The target was the REM-1 domain of a protein kinase C-like protein from Cochliobolus heterostrophus: KYDTPHLGPRIQLMLTQLEFKLSVEKQYKDGIEKMVRLYQMEGDRKSKQDAEAKRIESNQKIQLLKHSLKRYEDLHVD

The starting binder was a 124-residue nanobody: ELQLVESGGGLVQAGGSLTVSCAASGRTISGFILGWSRQAPGKERELVAGISPRGYTEYADSVKGRFTISRDNAKNTLYLQMNSLKPEDTAMYYCAAVRIFKARGGEPKIDFYWGQGTQVTVSG

Predicted structure:
């Protein structure tokens, strides 16, 4: 069986990096959600809509990071 | 561009009060959403309070009723009044300024500025 011992540490590093990026993006999304609420209260519908677009983008990135994390977790188990 | 400097942190006993301030320079804060976040050792940064350009506010549940965010656009300054302090409020407190804008009708962009923080320590 082929033994590639350097792949384990590289996979572990990627898992750590993805978990960090996911945590950062979740915090960013939480901030955007508060921006949306504050712009709503201001009656600034243009800025609210712009912030909503950013919230949607951030949520999409979160889903991609979760998908990537799952794939690397499956590789690590192997 | 916009620079933010926090001050007013210190040591305070549980049940006490403290006001932290954030002085802005380089440009006016008047068009920005302003906020305070905090980070305790070993914990993720937590958004504590936010305030809109005209003064609408949002608070984290953990501080609601005890903390009050305010802004003085003429003095280019943001404040956080903290009452009924608890040991779990111990953290580095950071101010932030953020706005969203859309140049030329294209994609919206977020301008985000933050300071270096001021330490608040609550002893029981």
């Amino acid at each position: 069986k082929y033994d590639t011992p350097h792949l384990g540490p590289r996979i572990q590093l990627m898992l750590t990096q993805l978990e960090f990026k996911l945590s950062v993006e979740k915090q960013y999304k939480d901030g955007i959600e508060k921006m949306v609420r504050l712009y709503q209260m201001e009656g600034d519908r243009k800025s609210k809509q712009d912030a909503e677009a950013k919230r949607i983008e951030s949520n999409q990135k979160i889903q991609l990071l979760k998908h990537s994390l799952k794939r690397y977790e499956d590789l690590h188990v192997d | 561009e916009l620079q933010l400097v926090e001050s007013g942190g210190g040591l305070v006993q549980a049940g006490g009060s403290l006001t932290v301030s954030c002085a802005a320079s380089g440009r006016t804060i008047s068009g920005f959403i302003l906020g305070w976040s905090r980070q305790a050792p070993g914990k993720e940064r937590e958004l504590v309070a936010g305030i809109s350009p005209r003064g609408y506010t949002e608070y984290a549940d953990s501080v609601k009723g005890r903390f009050t965010i305010s802004r003085d656009n003429a003095k280019n300054t943001l404040y956080l009044q903290m009452n009924s302090l608890k040991p779990e409020d111990t953290a580095m407190y950071y101010c932030a300024a953020v706005r969203i804008f859309k140049a030329r009708g294209g994609e919206p962009k977020i301008d985000f500025y933050w300071g270096q923080g001021t330490q608040v320590t609550v002893s029981g």

The site was a helical surface where the target's Y28, I32, M35, L38 and Y39 formed a hydrophobic patch bordered by charged residues. Binder residues I33 in CDR1 and V98, I100 and I110 in CDR3 covered the patch. In CDR2, S52, P53, R54 and Y56 gathered around target E42, while E58 paired with target R37.

Residues are numbered sequentially along each chain, not by an antibody scheme. All structures and binding changes here were computed, and none was measured. Each variant was made from the best design so far, called the parent.

## Variant 1: S52K, E58Y, I100F, P108Q

Binding after S52K, E58Y, I100F and P108Q was predicted to be far weaker. The variant could not be placed reliably, so its contacts were unknown. In the parent, S52 had hydrogen-bonded to target E42, E58 had paired with R37, I100 had lain among M35, Y39 and their neighbours, and P108 had rested on D50. Disturbing so much of the interface probably explained the loss, but no single substitution could be blamed.

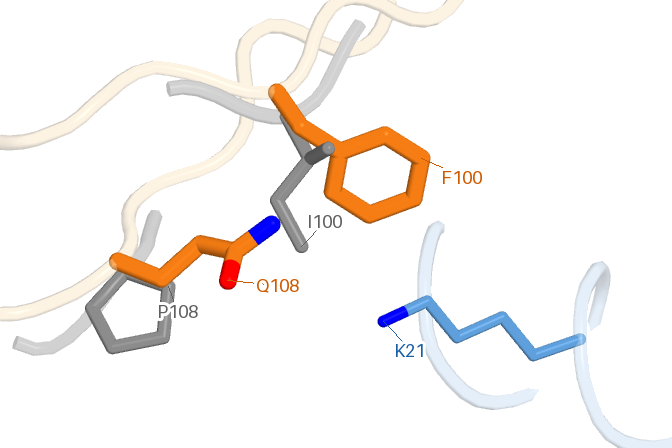
I100F and P108Q near target K21, with the old binder laid onto the new pose, old side chains gray, new ones orange and the target blue. In every panel, a dashed line is a polar contact in that particular model; the discussion ignores those that don't recur across predictions.

## Variant 2: R54K, Y56T, V98M, R99G

Carrying R54K, Y56T, V98M and R99G, the binder was impaired in predicted binding relative to the parent. K54 kept the backbone hydrogen bond to target E42 but lost the salt bridge, and the smaller T56 touched M41 without reaching E42. M98 added contact with target G31, while position 99 stayed marginal. Elsewhere, binder I100 lost its backbone hydrogen bond to target Y39, so both loops may have been seated less well.

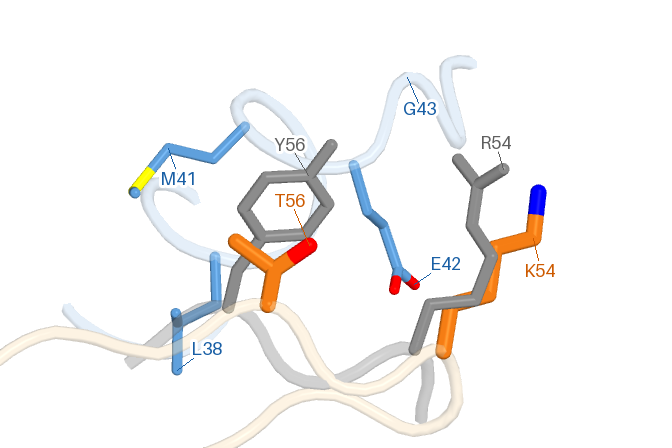
Y56T and R54K beside target L38, M41, E42 and G43.

## Variant 3: R54L

Here is what R54L did: it left predicted affinity about unchanged. Leucine gave up the salt bridge to target E42 but retained the packing and backbone hydrogen bond, suggesting that the charge at 54 was dispensable. The starting design remained the parent.

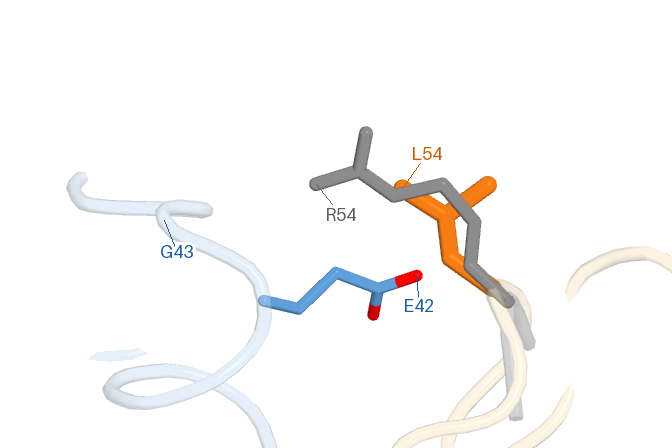
R54L beside target E42 and G43.

## Variant 4: I33T, P53A, P108T, I110L

Modelled binding after I33T, P53A, P108T and I110L was much weaker. No dependable pose emerged. I33 had covered target M35, L38 and Y39, so a smaller, polar threonine there was a plausible cause, though its effect could not be separated from the others.

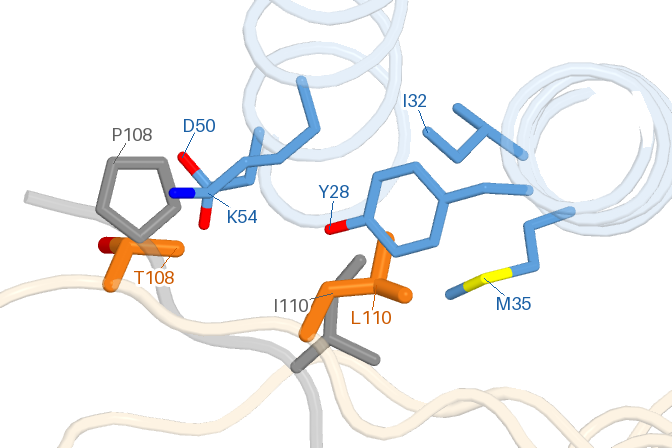
I110L and P108T with target Y28, I32, M35, D50 and K54.

## Variant 5: E58D

With E58D, the binder improved on the parent in predicted binding. Glutamate had formed a salt bridge with target R37, whereas aspartate engaged both K34 and R37 and still touched L38. The shorter side chain apparently placed the same charge better between these basic residues. Binder K102 lost its salt bridge to target D50 without cancelling the gain, and D58 was carried forward.

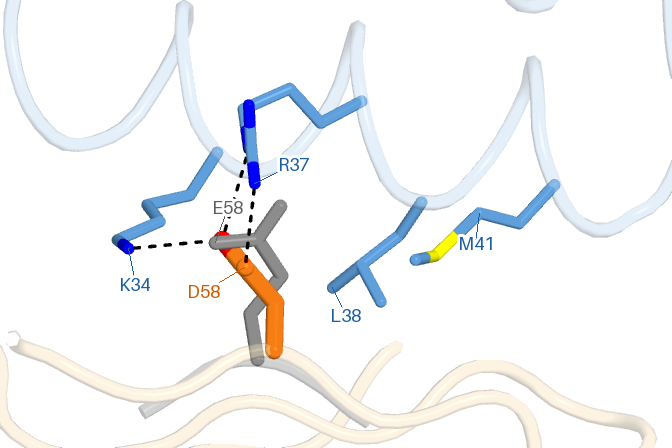
E58D among target K34, R37, L38 and M41.

## Variant 6: V98W, I100L, F101I, K109E

Together, V98W, I100L, F101I and K109E raised predicted affinity. Valine had touched only target M35, while W98 also lay against G31 and hydrogen-bonded to its backbone. A glycine leaves room on a helix surface, which probably suited the broad indole ring. E109 replaced a like charge near target K54 with a salt bridge.

L100 remained on the patch without the backbone hydrogen bond to Y39, and position 101 made no lasting contact before or after. Framework residues E44 and R45 also reached target K26 and Q27, respectively. All four substitutions entered the parent, their individual shares unresolved.

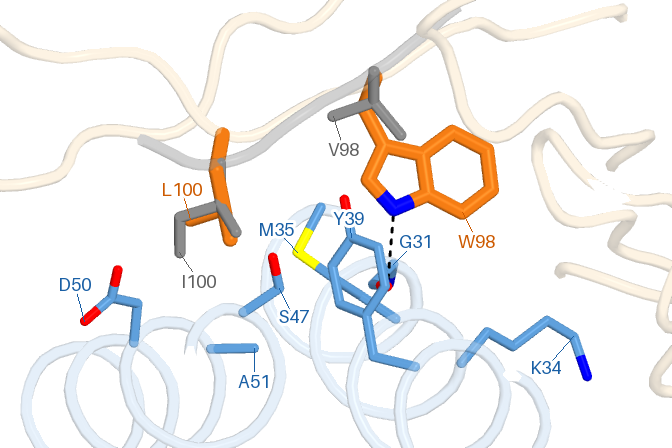
I100L and V98W against target G31, M35, Y39, S47 and D50.

## Variant 7: P53A, R54K, W98M, I110L

Binding after P53A, R54K, W98M and I110L was computed to be about the same. M98 preserved packing against target G31 and M35 but lost the hydrogen bond, and L110 let go of target K54. Meanwhile, A53 gained a backbone hydrogen bond to target E42, and binder W114 reached Y28. Gains and losses may have balanced, and the parent was retained.

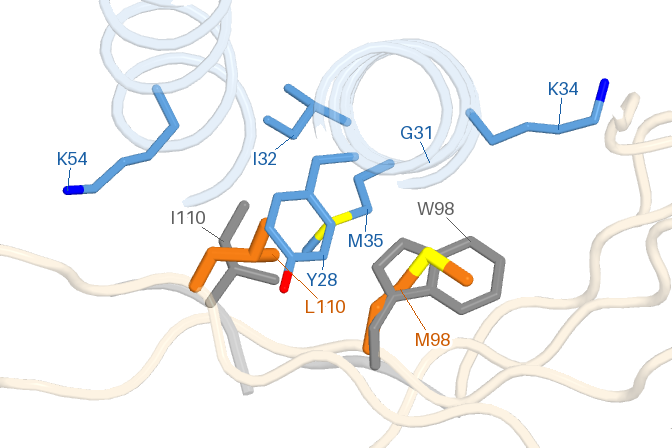
I110L and W98M with target Y28, G31, I32, M35 and K54.

## Variant 8: I110L

Carrying I110L alone, the binder was slightly improved in predicted binding. Isoleucine had touched target Y28, I32, M35 and K54, whereas leucine kept only Y28 and I32. Binder W114 again reached Y28, and L100 shifted from target Y39 and S47 toward A51. Moving the side-chain branch may have let neighbouring residues settle better. L110 joined the parent.

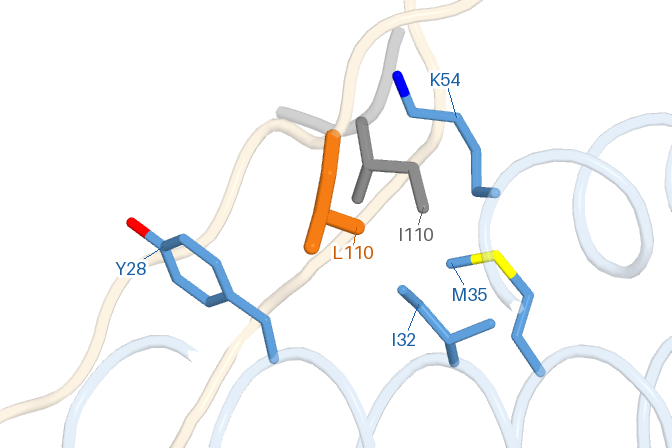
I110L beside target Y28, I32, M35 and K54.

## Variant 9: G50Y, S52I, P53H, Y56W

The effect of G50Y, S52I, P53H and Y56W was to lower predicted affinity sharply. Y50 and H53 made new hydrogen bonds to target R37 and E42, respectively. However, positions 52 and 56 lost contact with E42, and binder R54 lost its backbone hydrogen bond to it. The added bulk probably displaced CDR2 from its close fit around that glutamate.

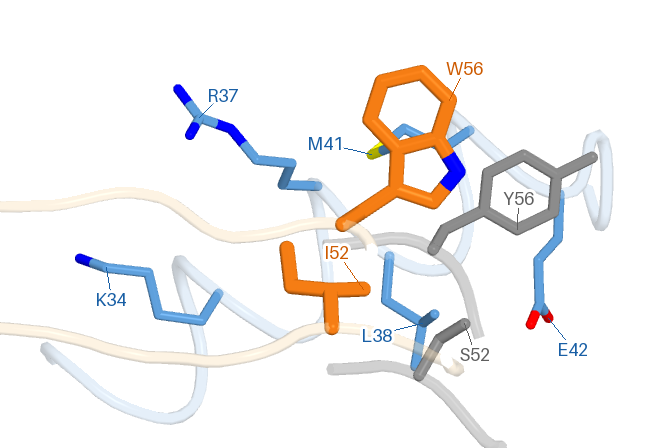
S52I and Y56W with target K34, R37, L38, M41 and E42.

## Variant 10: E109Y

Predicted binding after E109Y was essentially the same. In this parent, E109 only grazed target K54, and tyrosine did likewise. The salt bridge seen in variant 6 therefore seemed inessential by this stage. The parent kept E109.

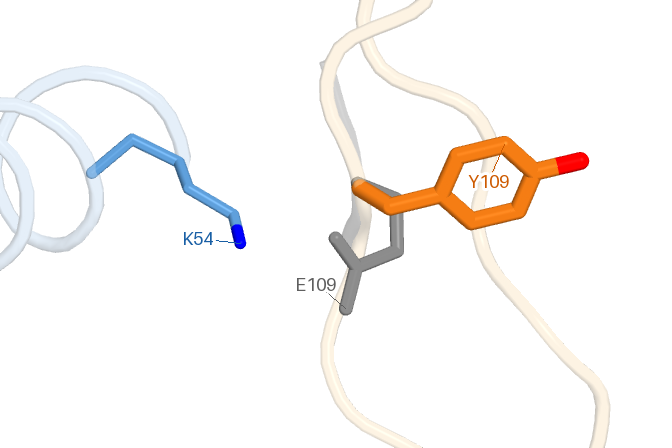
E109Y near target K54.

## Variant 11: P53S, R54K, Y56T, D58L

Bearing P53S, R54K, Y56T and D58L, the binder was slightly impaired in modelled binding. L58 lay against target K34 and L38 but could not replace aspartate's salt bridges. S53 made no persistent contact, and binder K54 lacked the backbone hydrogen bond to target E42. T56 gained a hydrogen bond to E42 and contact with L38, which may have softened the loss.

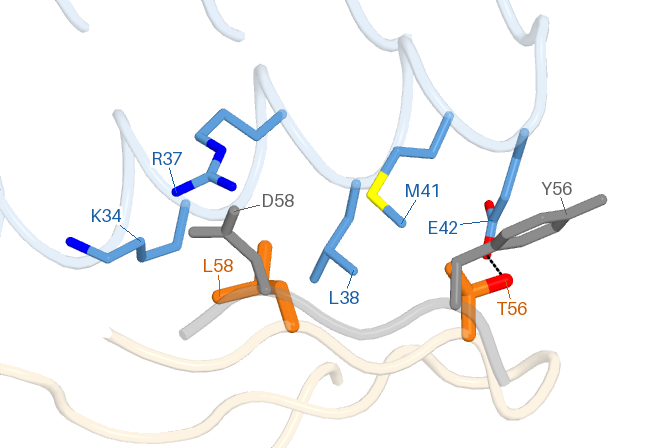
D58L and Y56T beside target K34, R37, L38, M41 and E42.

## Variant 12: L110F

Here is what L110F did: it greatly lowered predicted affinity. Phenylalanine touched more of the target, adding M35 and K54 to Y28 and I32. Yet binder W98 lost its hydrogen bond to G31, E44 its salt bridge to K26, and L47 its contact with D30. The larger ring probably shifted the whole binder, at a cost that new bonds to target E42 and Y39 did not repay.

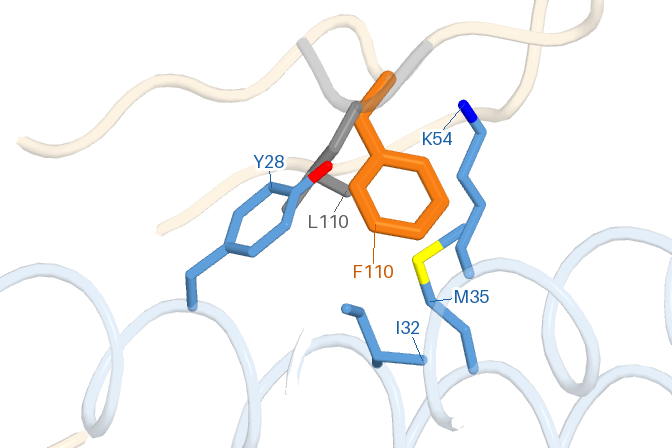
L110F against target Y28, I32, M35 and K54.

## Variant 13: P53S, Y56T, D58L, R99M

Binding after P53S, Y56T, D58L and R99M was predicted to be far weaker. As in variant 11, the salt bridges from 58 and the backbone hydrogen bond from 54 disappeared, while T56 bonded to target E42. This variant differed from that one only in keeping R54 and carrying M99, which cast suspicion on R99M. Both arginine and methionine merely brushed target M35, however, so their contacts did not explain the larger drop.

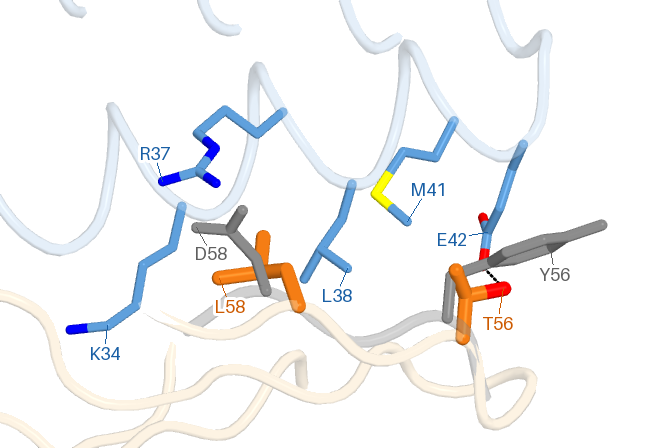
D58L and Y56T with target K34, R37, L38, M41 and E42.

## Variant 14: I33T, R54K, Y56T, D58L

Carrying I33T, R54K, Y56T and D58L, the binder fell far below the parent in predicted binding. The substituted CDR2 residues made the same contacts as in variant 11, which had carried P53S instead of I33T and lost only slightly. T33 held on to target M35 but no longer reached L38 or Y39. Together with variant 4, this suggested a need for isoleucine's hydrophobic reach, although I33T was never tried alone.

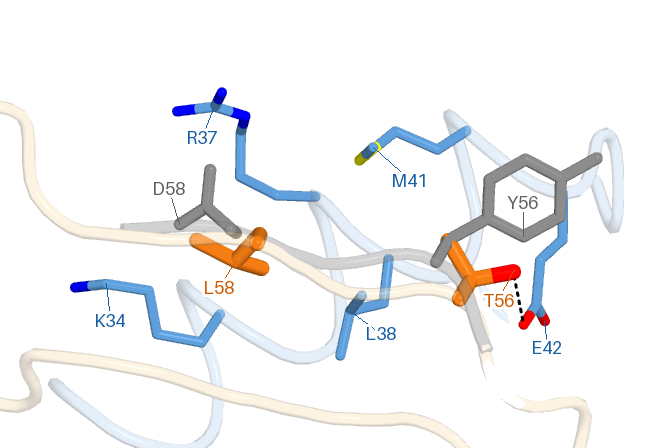
D58L and Y56T near target K34, R37, L38, M41 and E42.

## Variant 15: R99F

On its own, R99F lowered predicted affinity. Arginine had scarcely met target M35, and phenylalanine made no stable contact. Next door, W98 lost its hydrogen bond to target G31, and binder E44 also lost its salt bridge to K26. R99 may thus have acted indirectly by supporting the shape of CDR3, and it stayed in the parent.

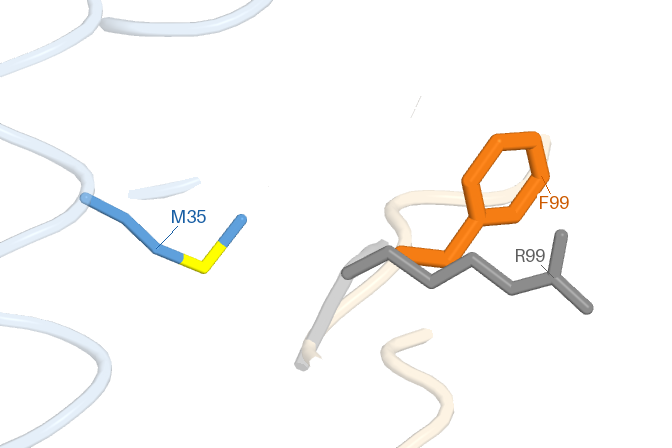
R99F near target M35.

## The final design and what the predictions favored

The best design was variant 8, which carried E58D, V98W, I100L, F101I, K109E and I110L. Its interface was modelled with confidence, and it was predicted to bind far better than the start.

Final sequence: ELQLVESGGGLVQAGGSLTVSCAASGRTISGFILGWSRQAPGKERELVAGISPRGYTDYADSVKGRFTISRDNAKNTLYLQMNSLKPEDTAMYYCAAWRLIKARGGEPELDFYWGQGTQVTVSG

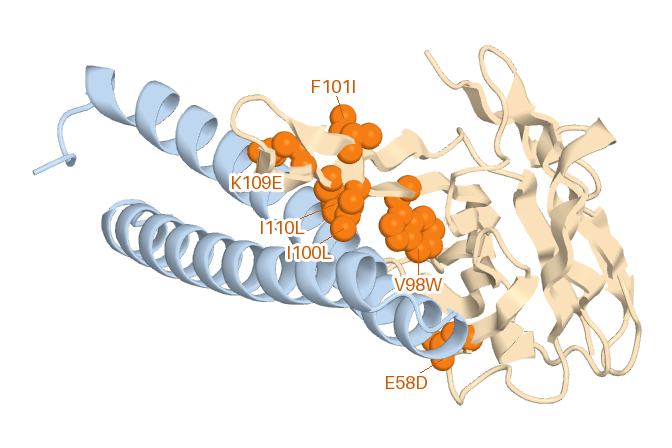
The whole final complex, with the target pale blue, the binder pale orange and side chains that differ from the start as orange spheres.

The predictions favored well-fitted hydrophobic side chains across the central patch: binder I33 over target M35, L38 and Y39, W98 against G31 and M35, and L100 between M35, D50 and A51. The evidence for these came from combined substitutions, and methionine at 98 was tolerated in one combination. At 110, facing target Y28 and I32, leucine was slightly preferred to isoleucine and strongly preferred to phenylalanine.

Around the patch, they favored a short acidic side chain at 58 between target K34 and R37, and a CDR2 that held target E42 through S52, Y56 and the backbone of 54. Framework residues E44, R45, L47 and W114 extended the interface along the target's K26 to K34 stretch. Positions 54 and 109 each tolerated losing their charge.

The predictions argued against crowding CDR2 with several bulky residues, a small polar residue at 33, an aromatic ring at 110, and replacing R99 merely because it made little contact with the target.